Substitutions in an antibody Fv directed at a Pseudomonas immunity protein

The binder covers a largely helical surface of a Pseudomonas immunity protein, where two arginines lie between a hydrophobic patch and a stretch bearing aromatic and acidic side chains. All structures and outcomes here come from computation, and none has been measured.

Target sequence: MNHIKDIIINESIADVLTALAPISSQPRIDRLYTSYRFEALGTGELWNTYEKLIIDGVLARDERGRATKGPNWKEPDFITQEKYSLTEE

Starting Fv: VH: QVQLVQSGSELKKPGASVKVSCKASEYNFTKQLMNWVKQAPGQGFEWMGWIKPRNGITTYAQGFTGRFVFSLDTSVSTAYLQISSLKAEDTATYYCANEKDLYIRYWGQGTTVTVSS VL: DVVMTQTPPSLPVNPGEPASISCRSSQSLSNKFEPTALHWYLQKPGQSPQLLIYKVSNRASGVPDRFSGSGSGTDFTLKISWVEAEDVGVYFCSQTFEYPLTFGGGTKLEIK

This is the structural model for those sequences.
Amino acid sequence: MNHIKDIIINESIADVLTALAPISSQPRIDRLYTSYRFEALGTGELWNTYEKLIIDGVLARDERGRATKGPNWKEPDFITQEKYSLTEE
Amino acid sequence: QVQLVQSGSELKKPGASVKVSCKASEYNFTKQLMNWVKQAPGQGFEWMGWIKPRNGITTYAQGFTGRFVFSLDTSVSTAYLQISSLKAEDTATYYCANEKDLYIRYWGQGTTVTVSS
Amino acid sequence: DVVMTQTPPSLPVNPGEPASISCRSSQSLSNKFEPTALHWYLQKPGQSPQLLIYKVSNRASGVPDRFSGSGSGTDFTLKISWVEAEDVGVYFCSQTFEYPLTFGGGTKLEIK
């Protein structure tokens, strides 16, 4: 779907990372924020939030260091409330 | 109109160095990634990596992590590719290419570097 | 690395005939949040590459309607409904979904 720009711009970094990190690489997420919301990278907020989500158990790391859903993972509100027209896959 | 103007083509001997410039105009240089792409004679394109103009952070593709250095001078909206210890296999046309909305949109005209004894 | 397999490598066509070029990726180029990151370029003889199609099916500004892109999953197609003499050059697909960015091997379109 074409909503990724609006999601990056409008939703909290924590909610975006909760949704994206289990299905997209860190370099890809970096590129998305570089393109659409660079301030989150420049202040360090993006990657600081990423580590906090790991610490809080919302995300976890597999043996290769890739993010997975953690034991406290829950689908973010922008998905459960169907704020965007997303295509399931 | 977006323009990427590269420095002129160069003939070099093995072991020398070259620095290719890429001057950007008519877009916000600091908000878009600058990619470098190699095209060897008669071959396809090979992505070399990118540099973020806002903070100078670079990513190099595997195979380009040694003798290749991306840099920039934001005061003149110019990106640079430096290749040291030139080898015959470095003979190629090198393109700068800006990225907008997660795809390469505009390419420089290319700079051909020829490395021969 | 995402491998982009492009066919055919050479495509001789008479003017006025249709042409079709295939590009296959070794993995999906999208997820449920992101549009498919598959793009097409033309490098005319002696020129730098120019963007034709971005995100599978969107024509770049100034590209004639006779160019169209389609596909999903890992299989993508560029079609030219009517080949003209100025269409000669090397066509290649590109993916920008994963690092490293990768390109198809190219299709040389020639007039018979």

HC and LC mark the binder's heavy and light chains, each numbered sequentially; residues without a prefix belong to the target. Initially, the HC loops cover Asp30, Arg31, Thr34 and Phe38, while the LC loops reach Arg28, Arg31 and the patch around Leu20 and Ile23. The starting Fv serves as the first lead.

1. The first mutant changes HC arginine 54 to phenylalanine and HC leucine 102 to tryptophan. The arginine, in CDR-H2, rests against Phe38; the leucine, in CDR-H3, meets Arg31, Leu32 and Tyr36. The pair is expected to hurt and is discarded. HC Phe54 still meets Phe38, while HC Trp102 trades Tyr36 for Arg28, and LC Thr96 loses its backbone hydrogen bond to Arg28. The bulky indole may disturb this region, although either substitution could be responsible.

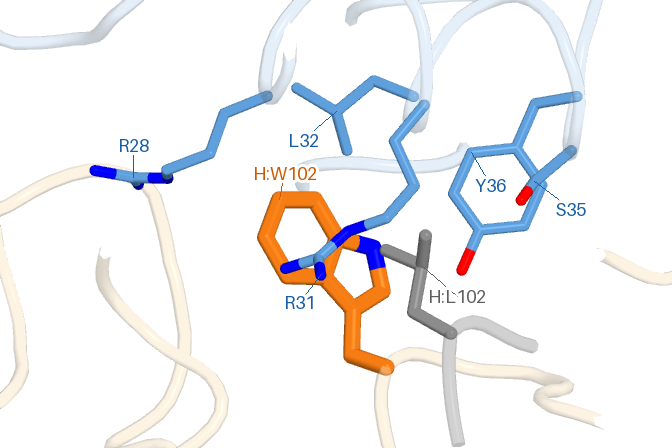
HC leucine 102 to tryptophan near Arg28, Arg31, Leu32 and Tyr36, with the old side chain gray, the new one orange and target residues blue. Dashes in these pictures mark polar contacts in a single prediction; the description keeps to bonds found in a majority of the models.

2. In CDR-L1, LC phenylalanine 33, which touches Ala19, Leu20, Ile23, Ile79 and Leu86, goes to asparagine. This mutant is predicted to bind more weakly and is dropped. The asparagine hydrogen-bonds to Ser24, the pose shifts, and HC Leu102 leaves Leu32 and Tyr36. A small amide probably cannot replace a nonpolar group in this patch.

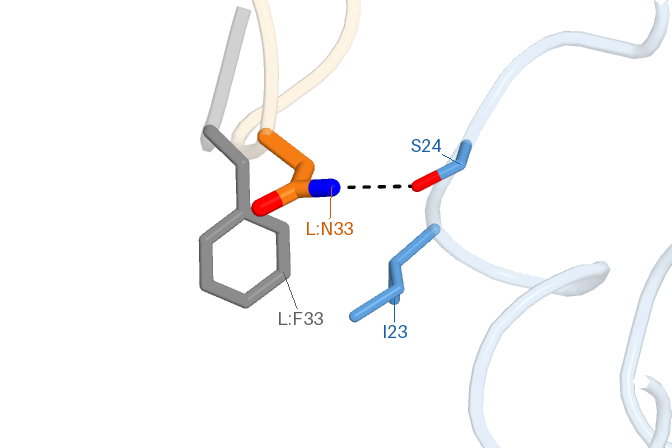
LC phenylalanine 33 to asparagine beside Ile23 and Ser24, with the old binder overlaid on the new pose.

3. HC arginine 54 to phenylalanine, beside Phe38, is now paired with HC aspartate 101 to isoleucine, where the aspartate only grazes Tyr36. The result is inferior by the score, so the current lead stands. HC Phe54 adds Gly42 and HC Ile101 settles against Tyr36, but HC Lys52 loses Thr34 and HC Leu102 loses Tyr36. The new nonpolar contacts may simply displace established ones.

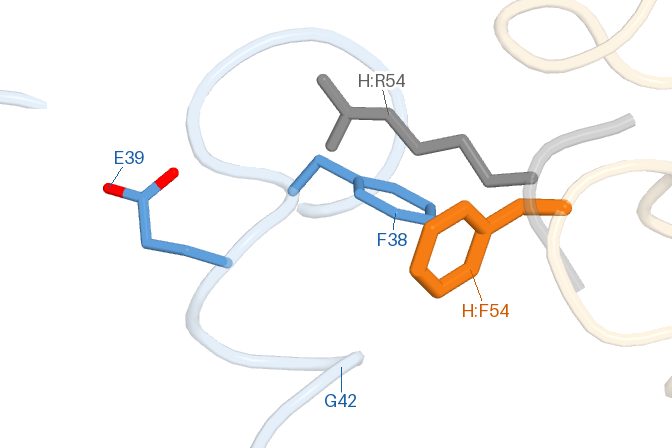
HC arginine 54 to phenylalanine with Phe38, Glu39 and Gly42.

4. This mutant combines HC aspartate 101 to lysine, at the edge of Tyr36, with LC tyrosine 99 to arginine, where the CDR-L3 ring lies against Pro27 and Arg31. It is expected to hurt greatly and is set aside. The complex cannot be placed reliably, leaving no contacts to interpret. Added positive charge near the target's arginines is a plausible cause.

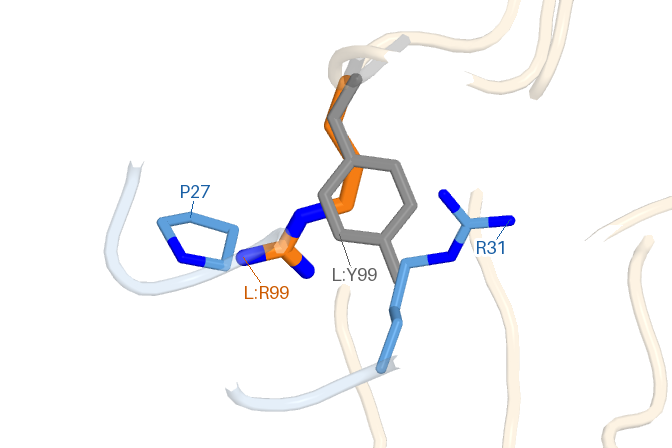
LC tyrosine 99 to arginine with Pro27 and Arg31.

5. Next come LC asparagine 31 to methionine and LC leucine 101 to glutamine. The asparagine contacts Ile23, and the leucine skims Arg31. Weaker binding is predicted, and neither is kept. LC Met31 reaches Ile23 and Arg28, while LC Gln101 remains peripheral. LC Phe33 gains backbone hydrogen bonds to His3 and Ile4 but leaves Ala19, Leu20 and Ile23, suggesting a costly rearrangement of CDR-L1.

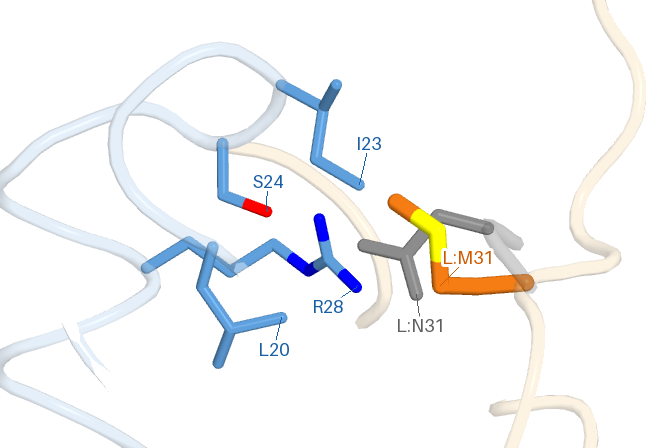
LC asparagine 31 to methionine among Leu20, Ile23, Ser24 and Arg28.

6. Two CDR-L1 residues without stable target contacts are replaced: LC serine 30 to glycine and LC alanine 37 to glutamate. The mutant is superior by the score and becomes the current lead. LC Glu37 forms a salt bridge with Arg28, while LC Gly30 stays out of contact. New hydrogen bonds join LC Asn31 to the Ile23 backbone and LC Glu34 to Ser24. Charge pairing offers an explanation, though glycine may also let the loop settle.

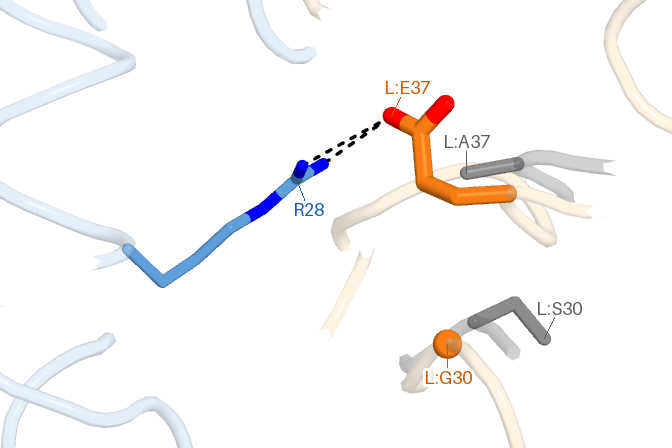
LC alanine 37 to glutamate and LC serine 30 to glycine, shown with Arg28.

7. LC phenylalanine 33 to leucine alters the residue in the hydrophobic patch around Leu20 and Ile23. Predicted binding tightens, and the leucine is carried forward. It keeps Ala19, Leu20, Ile23 and Leu86 but gives up Ile79, while LC Tyr99 gains Arg28. Unlike asparagine, leucine preserves nonpolar contact, and its smaller, branched shape may fit more comfortably than the ring.

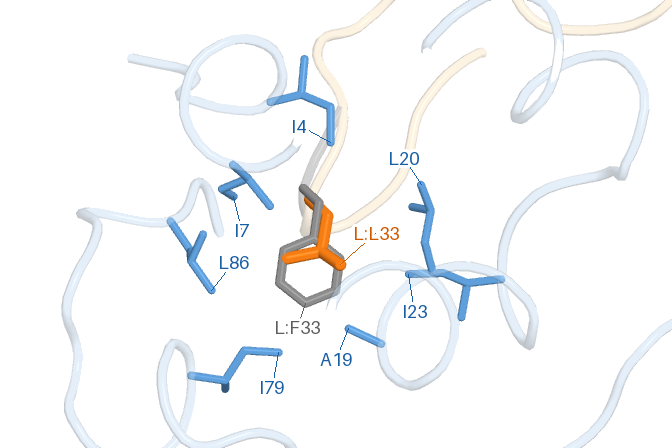
LC phenylalanine 33 to leucine among Ala19, Leu20, Ile23, Ile79 and Leu86.

8. LC proline 35, which lies against Asn2, is changed to leucine. The substitution is expected to hurt and is not retained. Leucine still touches Asn2, but LC Glu34 and LC Tyr99 pack less closely with Arg28. Proline restricts backbone rotation, so its role may be to hold CDR-L1 in shape.

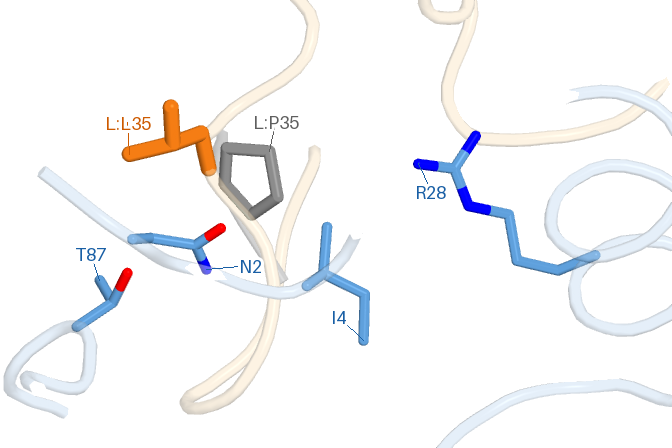
LC proline 35 to leucine near Asn2, Ile4 and Arg28.

9. HC asparagine 55 to glutamine lengthens a residue touching Phe38, while HC leucine 102 to valine shortens one spanning Arg31, Leu32 and Tyr36. Far inferior by the score, this mutant is abandoned. HC Gln55 retains Phe38, and HC Val102 makes a backbone hydrogen bond to Arg31 but misses Tyr36. HC Lys52 also loses Thr34. Either loss could matter, and the two substitutions cannot be separated.

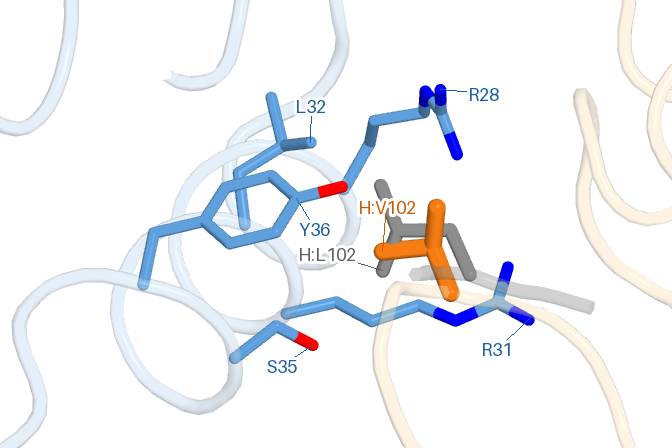
HC leucine 102 to valine with Arg31, Leu32 and Tyr36.

10. LC leucine 33 to phenylalanine, in the hydrophobic patch, accompanies LC proline 35 to aspartate, beside Asn2. The Fv is predicted to bind much more weakly, and the current lead remains. The ring regains Ile79, and LC Asp35 touches Met1 and hydrogen-bonds to the Asn2 backbone, but LC Asn31 loses its bond to Ile23. Phenylalanine alone is already the poorer choice here; removing proline probably compounds the cost by loosening the loop.

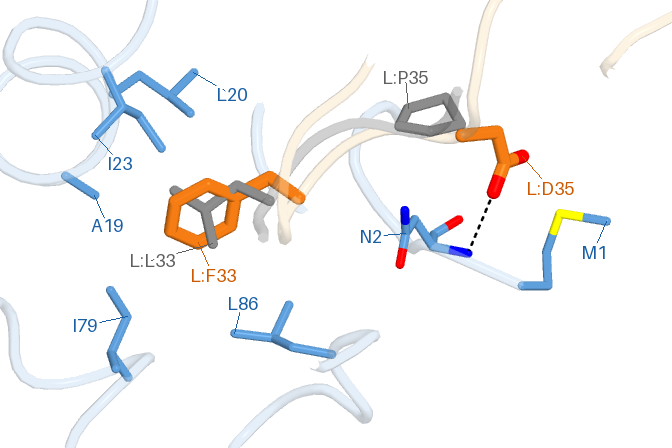
LC leucine 33 to phenylalanine and LC proline 35 to aspartate, with Met1, Asn2, Leu20, Ile23 and Ile79.

11. In CDR-H3, HC glutamate 99 to histidine replaces a salt-bridge partner of Arg31. This is expected to hurt severely, and the glutamate stays. Histidine scarcely reaches Arg31, and LC Tyr99 stops packing against both arginines. A mostly neutral imidazole cannot supply the negative charge that appears to organize this site.

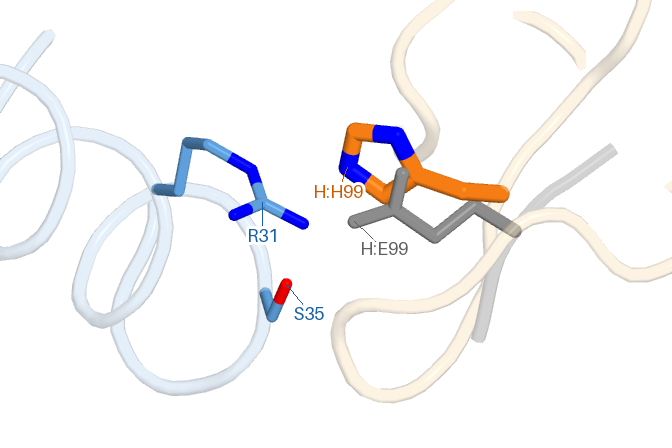
HC glutamate 99 to histidine near Arg31 and Ser35.

12. Here LC leucine 33 goes to methionine and LC threonine 96 to tryptophan. The leucine fills the hydrophobic patch, and the CDR-L3 threonine makes a backbone hydrogen bond to Arg28. Much weaker binding is predicted, so both are discarded. LC Met33 keeps only Leu20 and Ile23, while LC Trp96 loses the hydrogen bond and merely brushes Pro27 and Arg31. Poorer filling of the patch and crowding by the indole may both contribute.

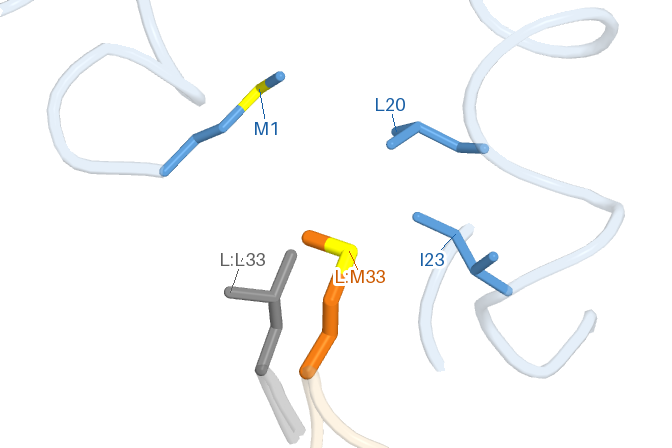
LC leucine 33 to methionine with Met1, Leu20 and Ile23, the old binder superimposed on the new pose.

13. LC lysine 55 to arginine affects a CDR-L2 residue with no persistent contact. With it comes LC tyrosine 99 to glutamate, where the tyrosine touches Pro27 and Arg28 and hydrogen-bonds to Arg31. The pair is expected to help and enters the current lead. LC Arg55 lightly touches Asn2 and Tyr36, LC Glu99 rests against Pro27 and Arg31, and LC Glu98 gains a hydrogen bond to Ser25. No new salt bridge appears, so the contacts explain little, but an acid near the arginines may be favorable, consistent with the opposite outcome in mutant 4.

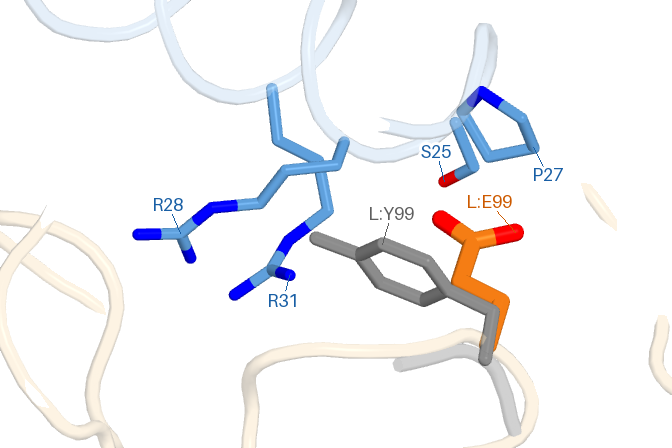
LC tyrosine 99 to glutamate with Ser25, Pro27, Arg28 and Arg31.

14. LC lysine 32 to threonine is combined with LC leucine 101 to glycine. The lysine touches Ile23 and pairs with Glu75, whereas the leucine grazes Arg31. By the score this mutant is inferior, and it is dropped. LC Thr32 loses the salt bridge and most contact with Ile23, and LC Gly101 makes no lasting contact. LC Glu99 now pairs with Arg31, apparently without offsetting these losses.

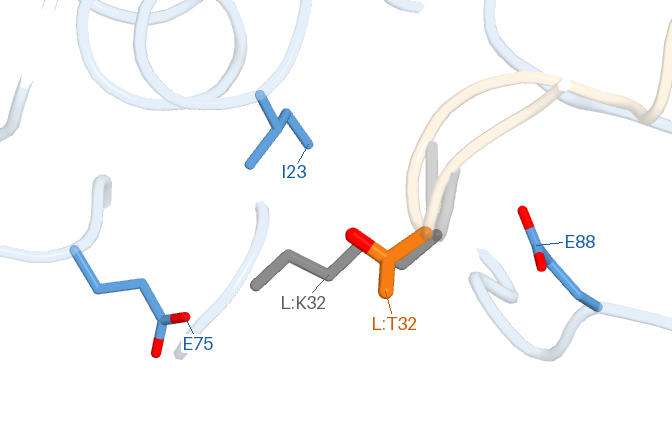
LC lysine 32 to threonine near Ile23, Glu75 and Glu88.

15. LC glutamate 34 to tyrosine replaces a residue that touches Ile4 and Leu20, hydrogen-bonds to Ser24 and pairs with Arg28. LC leucine 101 to valine trims the marginal neighbor of Arg31. The mutant is predicted to bind far more weakly and is rejected. LC Tyr34 lies against Ile4, Arg28 and Leu32 without either polar interaction, while LC Val101 remains marginal. The lost acid is the likelier cause, though it is not tested alone.

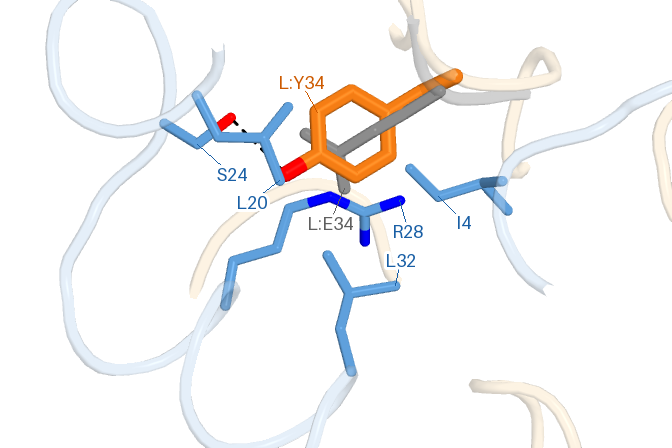
LC glutamate 34 to tyrosine among Ile4, Leu20, Ser24, Arg28 and Leu32.

Mutant 13 is the best design overall, far superior to the start by the score and with a confidently predicted interface. Its HC is unchanged, and its LC carries Gly30, Leu33, Glu37, Arg55 and Glu99.

Final Fv: VH: QVQLVQSGSELKKPGASVKVSCKASEYNFTKQLMNWVKQAPGQGFEWMGWIKPRNGITTYAQGFTGRFVFSLDTSVSTAYLQISSLKAEDTATYYCANEKDLYIRYWGQGTTVTVSS VL: DVVMTQTPPSLPVNPGEPASISCRSSQSLGNKLEPTELHWYLQKPGQSPQLLIYRVSNRASGVPDRFSGSGSGTDFTLKISWVEAEDVGVYFCSQTFEEPLTFGGGTKLEIK

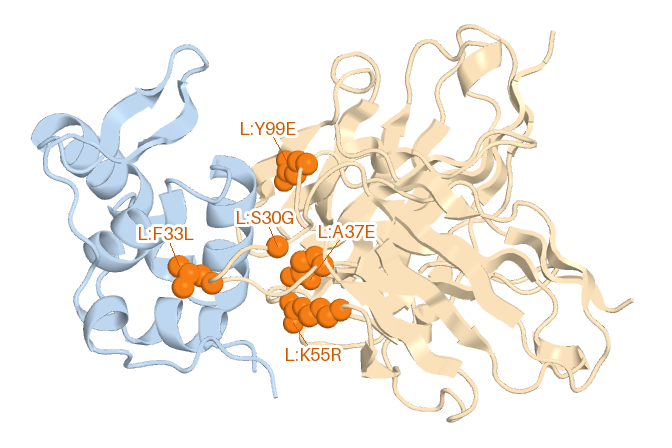
The final complex, with the target pale blue, the binder pale orange and side chains differing from the start as orange spheres.

The predictions favor acidic side chains around the target's arginines: HC Glu99 and LC Glu99 at Arg31, and LC Glu34 and LC Glu37 at Arg28. In the hydrophobic patch they prefer leucine at LC 33 to an aromatic ring or an amide, with LC Pro35 probably supporting the loop. They also favor keeping HC Leu102 against Leu32 and Tyr36, and the basic residues HC Lys52, HC Arg54 and LC Lys32 opposite Asp30, Glu39 and Glu75, respectively, although these rest on paired substitutions or contacts alone. The changes to avoid appear to be removing the acids, adding positive charge near Arg31, and placing tryptophan at HC 102 or LC 96.